# Minibinder substitutions against DNA polymerase III subunit chi

The target was DNA polymerase III subunit chi from Burkholderiales.

Target sequence: MSGEADGRVPTPGATAVAGRDPRAGAPGTGREIEFHLGVADKFDYACRLLRKIHARQLRCVVIGDARALTRLDAQLWSFDPQSFLPHMRLRAGQAIDPVLVRTPLWLADEAAVAGPADVLLNLGPQPADPQTLAQWARVVELVGDDEADLQAARQRWRLYRQAGHAPRDMRRDAGAGTGQGAPATPSADA

Starting binder: MALSPDDEEFLSEHFYAYYYSGAQHVDKEDAVDRAFDHLKRRFPDIPEDLLDDAFERLRRAVQ

All structures and changes in binding described here were computed, and none was checked by experiment.

## The first helix and its hydrophobic contacts

Y20M, in the binder's first helix, was predicted to be neutral. The tyrosine had rested against target V99 and L100, whereas methionine reached only L100. A flexible nonpolar side chain apparently served about as well as the ring here. The starting design remained the parent.

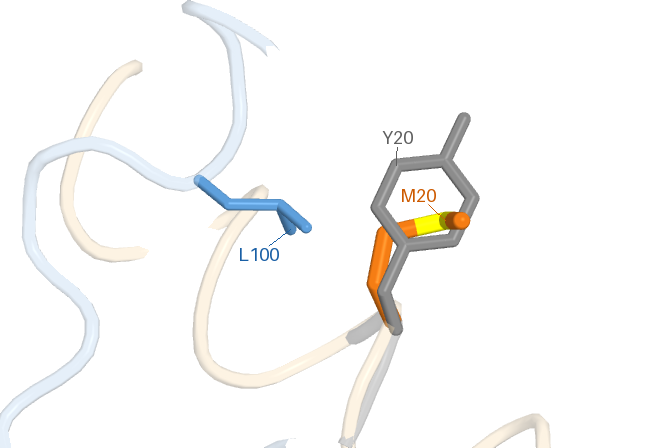
Y20M beside target L100, with the old binder laid onto the new pose, the old side chain in gray, the new one in orange and the target in blue. The close-ups each come from a single predicted structure, whose polar contacts are dashed; some don't hold up in repeat predictions, and the text doesn't count them.

G22F outperformed the parent in silico. Glycine, having no side chain, had only grazed target W77 and F84, while the phenylalanine settled against F84. The ring probably covered hydrophobic surface that had been left open, and replacing glycine may also have steadied the helix. This variant became the parent.

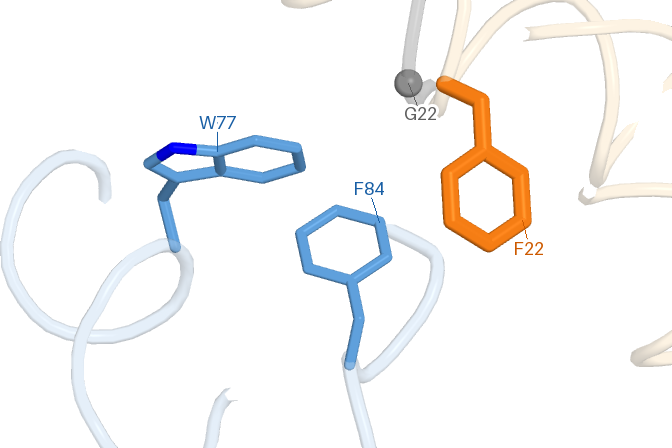
G22F with target W77 and F84.

With H25F, the modelled interface deteriorated sharply. The histidine, at the end of the first helix, had lain against target W77, but the variant could not be placed reliably on the target. Phenylalanine offered an aromatic ring without histidine's polar nitrogens, so the position may have needed some polarity. H25 was retained.

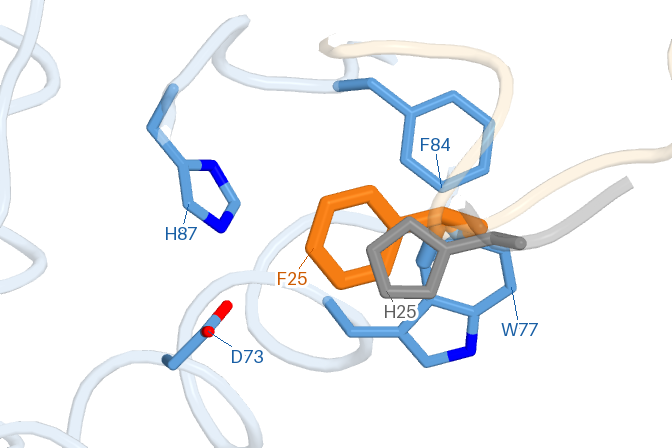
H25F with target D73, W77, F84 and H87.

F22I/R42T was far less likely to bind, by the model, and was discarded. In the parent, F22 had contacted target F84, and R42 in the second helix had packed against and hydrogen-bonded to target H54 and Q57. No dependable complex emerged for the variant. Isoleucine lacked the flat ring and threonine lacked arginine's reach, but either or both could have caused the loss.

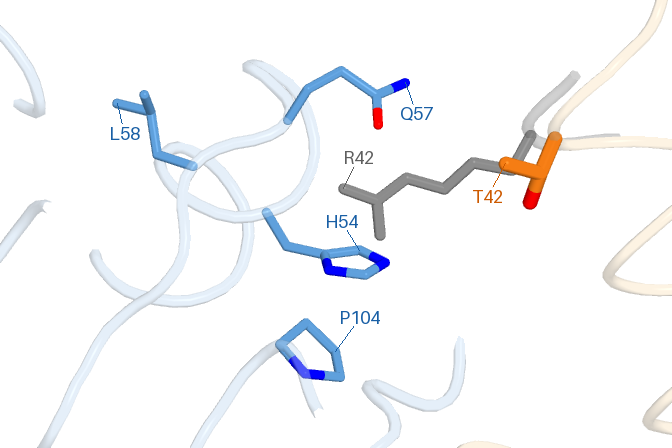
R42T near target H54, Q57, L58 and P104, with the variant laid onto the earlier design's pose.

## Along the first helix, from target R102 to H87

E13R was predicted to be strongly deleterious. The glutamate had leaned on target V101 and R102 and formed a salt bridge with the latter. With arginine in its place, the binding arrangement became uncertain. The likely reason was that an attractive charge pair had turned into a repulsive one. The parent kept E13.

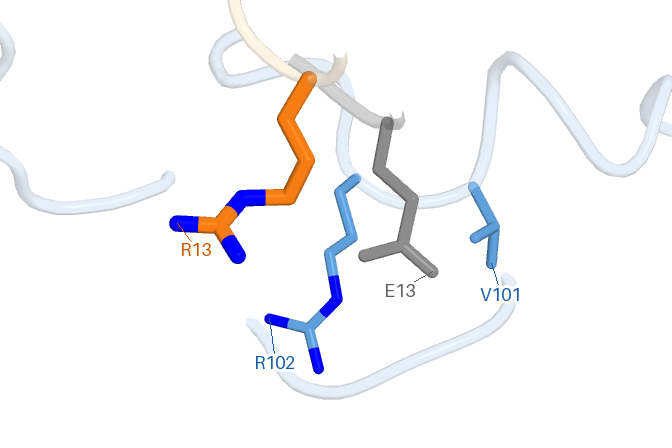
E13R with target V101 and R102.

Y16N/Y18L underperformed badly in silico and was dropped. Binder Y16 had covered target V99, and Y18 had sat against target P86 and P104. The model found no convincing placement once both rings were gone. Aromatic faces suit valine and proline surfaces, and the smaller replacements may have left these uncovered, although the two effects could not be separated.

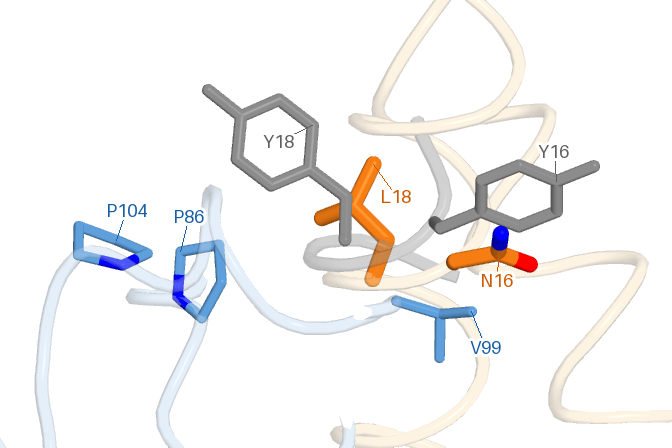
Y16N/Y18L with target P86, V99 and P104.

S21H made the binder much less likely to bind, by the model. The serine had nestled against target P86 and hydrogen-bonded to the backbone of target H87, and the histidine variant had no trustworthy docked structure. Histidine can also form hydrogen bonds, so its size was the more plausible problem this close to the target's main chain. S21 stayed.

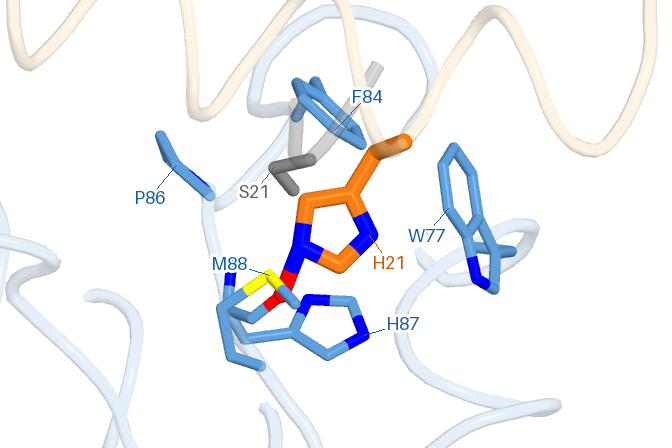
S21H with target W77, F84, P86, H87 and M88.

## The flanks near target D73 and H54

The modelled interface improved with H25R. Like the histidine, arginine lay against target W77, but it added a salt bridge to target D73. Its long side chain seemed well matched to an aromatic surface with an acid beside it.

Other contacts shifted too. Binder Y18 and S21 picked up target F84, and H38 gained a hydrogen bond to the backbone of target P81. Packing was lost between binder Y18 and target P104, binder H38 and target P86, and binder R42 and target H54. H25R was carried forward alongside G22F.

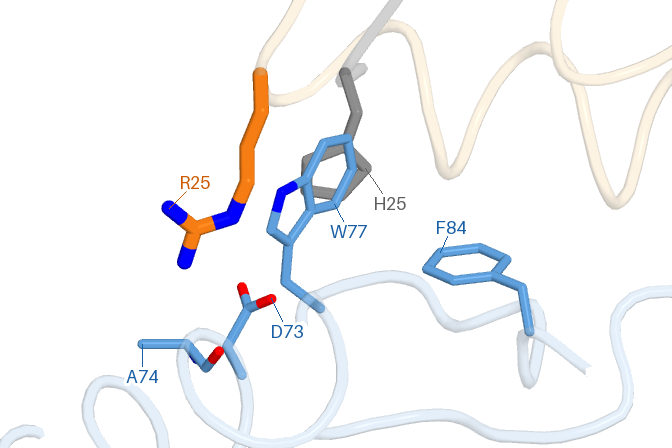
H25R with target D73, A74, W77 and F84.

H14W was predicted to be beneficial. The histidine in the first helix had touched only target R102, while the larger indole spread across target H54, R102 and P104. That broader coverage presumably outweighed the loss of a hydrogen bond from binder H38 to the backbone of target F84. The parent now contained H14W/G22F/H25R.

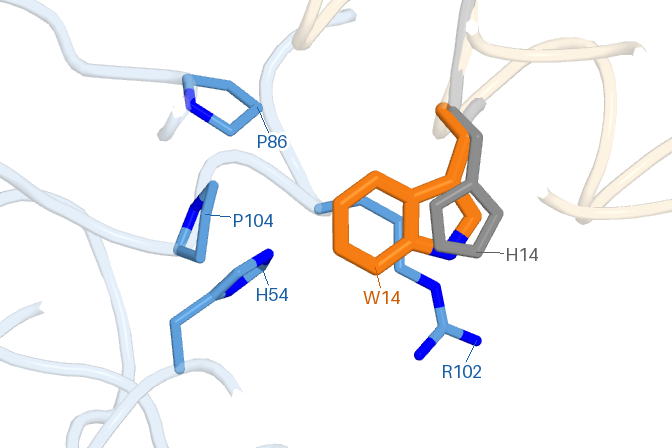
H14W with target H54, P86, R102 and P104.

## Facing target R102 and the W77–F84 patch

E13R, applied to this newer parent, underperformed by a wide margin in silico. It again removed the glutamate that packed against target V101 and R102 and paired with the R102 charge, and again the complex could not be modelled with confidence. The intervening gains evidently did not offset the presumed repulsion, and E13 was kept.

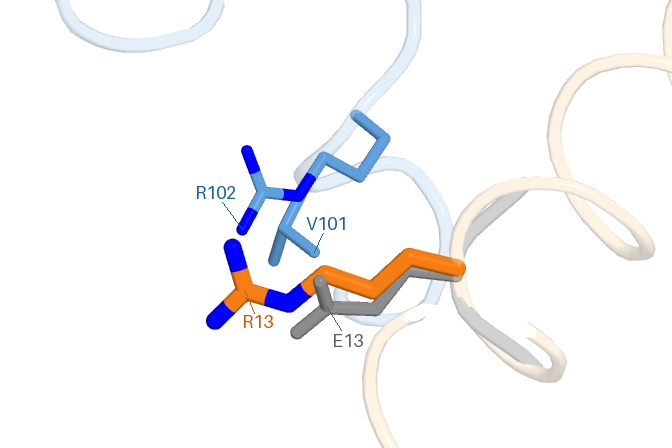
E13R near target V101 and R102, with the variant laid onto the earlier design's pose.

F22P was predicted to be highly deleterious and was not adopted. In this parent, F22 contacted both target W77 and F84. The proline made no consistent contact with the target, and the binder sat in a different pose. Besides removing the aromatic ring, proline lacks the backbone NH used in helical hydrogen bonding, so it may have distorted the first helix.

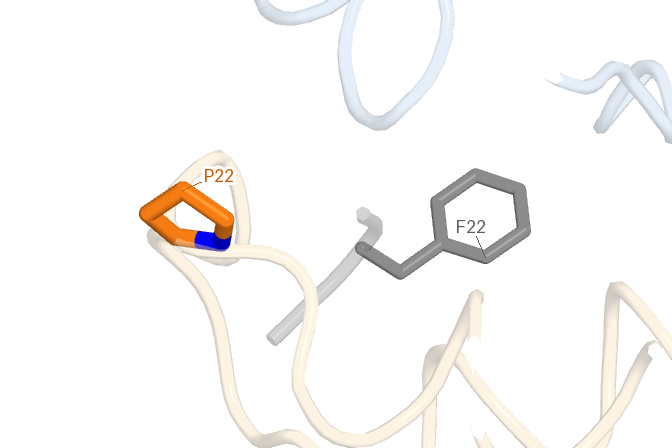
F22P, with the old binder laid onto the new pose and no target residue close enough to be drawn.

The modelled interface deteriorated greatly with F22G/R41H. Glycine only skimmed target W77 and F84, where the phenylalanine had packed. In the second helix, R41 had just brushed target Q82, and histidine made a similarly faint contact with target Q57. Binder R34 gained target F84, but S21 lost it, and W14 came away from target H54 and P104. Losing the ring was a plausible cause, given the earlier G22F result, though R41H could have contributed. Neither substitution was kept.

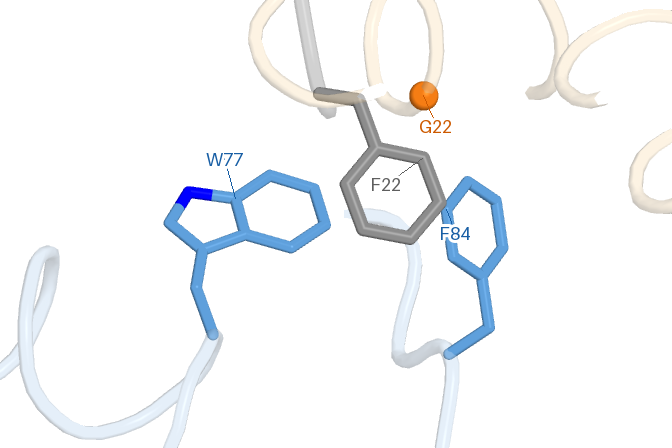
F22G with target W77 and F84.

E13L underperformed the parent in silico. Leucine kept the packing against target V101 and R102 and added target V99, but it could not form the salt bridge. Binder Y20 also lost its contact with V99. The new nonpolar contact seemed a poor exchange for a polar partner to R102, so the glutamate stayed.

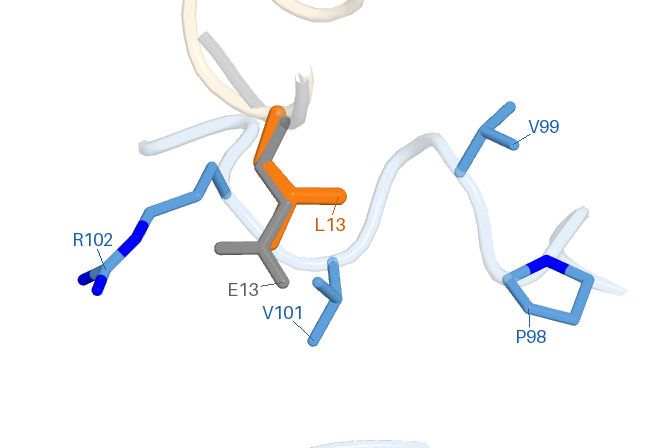
E13L with target P98, V99, V101 and R102.

S21Y was far less likely to bind than the parent, by the model. The serine had fitted against target F84 and P86 while hydrogen-bonding to the backbone of target H87. Tyrosine left the model without a credible complex. Its hydroxyl sits at the far end of a large ring, so, as with histidine, the result suggested a space too tight for the replacement. The variant was set aside.

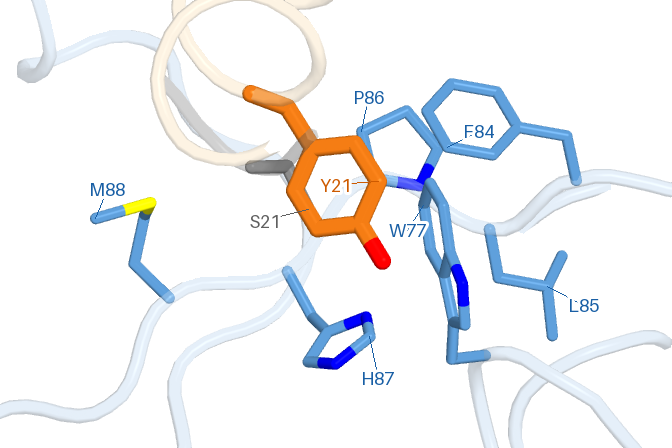
S21Y with target W77, F84, L85, P86, H87 and M88.

## The charged partners, target D73 and R102

R25K was predicted to make little difference. Lysine preserved the salt bridge to target D73 and the packing against target W77, giving up only the arginine's contact with target A74. A long side chain with a positive tip therefore appeared sufficient, with no special need for the guanidinium group. The parent retained R25.

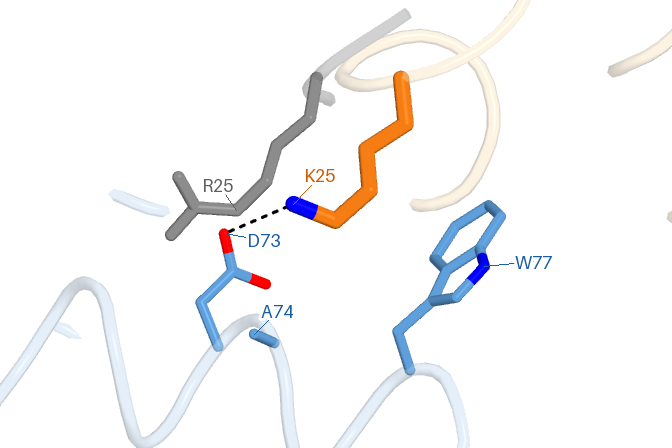
R25K with target D73, A74 and W77.

E13Q performed on a par with the parent in silico. Glutamine packed against target V101 and R102 as glutamate had, and replaced the salt bridge with a hydrogen bond to R102. Together with the leucine and arginine results, this suggested that the position needed a hydrogen-bond acceptor more than a full negative charge. With no clear gain, E13 remained.

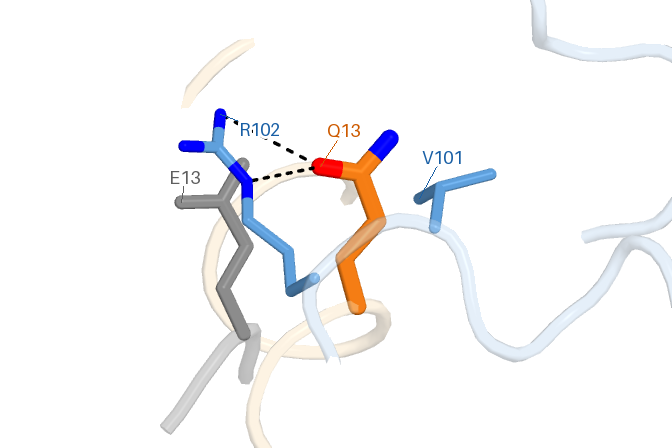
E13Q with target V101 and R102.

R25L caused the modelled interface to deteriorate severely and was not carried forward. Arginine had paired with target D73 and rested on target A74 and W77, whereas the leucine variant had no well-defined position on the target. The missing salt bridge was unlikely to be the whole explanation, since the original histidine had managed without one. Leucine and phenylalanine were both wholly nonpolar, which may have been unfavorable beside D73.

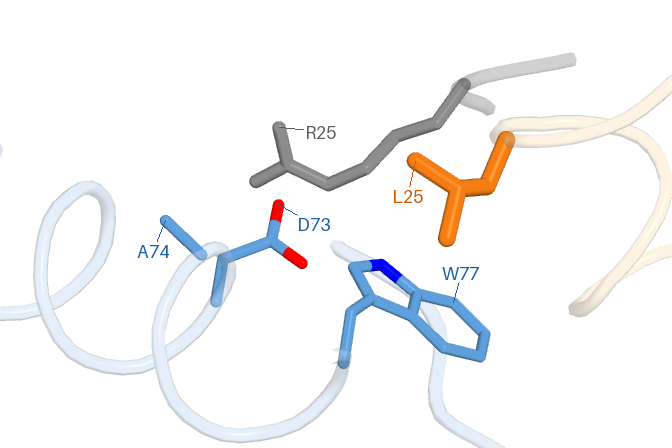
R25L with target D73, A74 and W77.

## Target L100 and the P81–F84 backbone

Y20H/H38Q outperformed the parent in silico and replaced it. Y20 had contacted target M88, V99 and L100, and the smaller histidine kept M88 and L100. In the second helix, H38 had simply packed against target F84. Glutamine maintained that contact and hydrogen-bonded to the backbone of target P81 and F84. Elsewhere, binder W14 lost target P104 and S21 lost target F84.

A flexible amide is well suited to an exposed loop backbone, which offered a reasonable explanation for the gain. Neither substitution was tested alone, however, so the credit belonged to the pair.

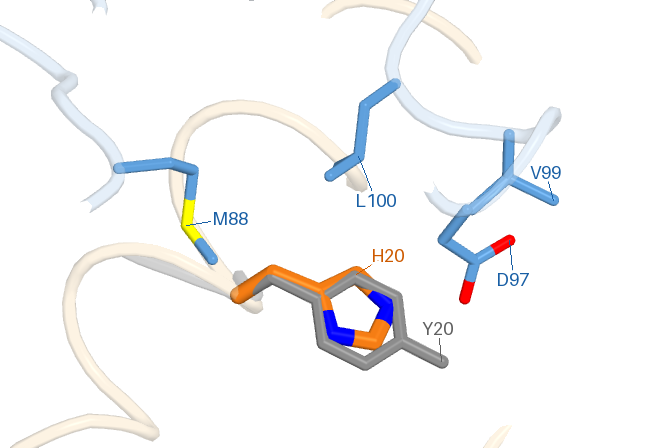
Y20H with target M88, D97, V99 and L100.

## What the predictions favor on this target

The best design overall carried H14W/Y20H/G22F/H25R/H38Q and was predicted to be far more likely to bind than the starting design, with a confidently modelled interface.

Final binder: MALSPDDEEFLSEWFYAYYHSFAQRVDKEDAVDRAFDQLKRRFPDIPEDLLDDAFERLRRAVQ

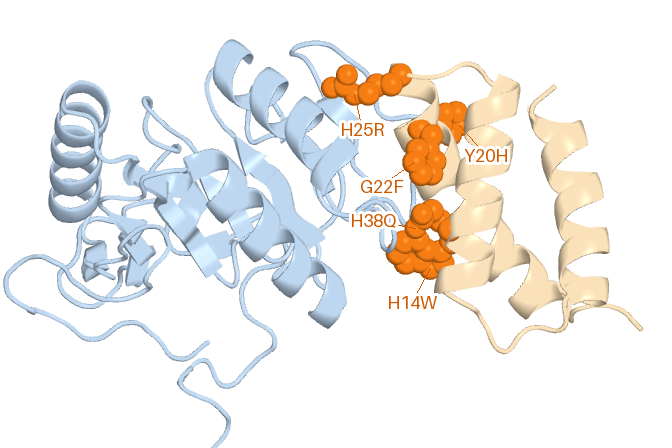
The whole final complex, with the target in pale blue, the binder in pale orange and side chains that differ from the start as orange spheres.

The binder's first helix carried most of the interface. The predictions favored large aromatics at two of its positions: tryptophan at 14, against target H54 and R102, and phenylalanine at 22, against target W77 and F84. Y16 and Y18 covered target V99 and the F84–P86 surface, and looked worth preserving, though they were only changed together. Position 20, beside target L100, appeared more tolerant.

The polar positions had specific preferences. Binder position 13 did best with glutamate or glutamine facing target R102, and position 25 with arginine or lysine lying along target W77 to reach D73. Position 21 favored its small serine against the backbone of target H87. In the second helix, Q38 bonded to the target's P81–F84 loop and R42 to target H54, although neither was tested in isolation.

The predictions argued against arginine or, less strongly, leucine at binder position 13, bulky rings at 21, proline at 22, and purely nonpolar side chains at 25.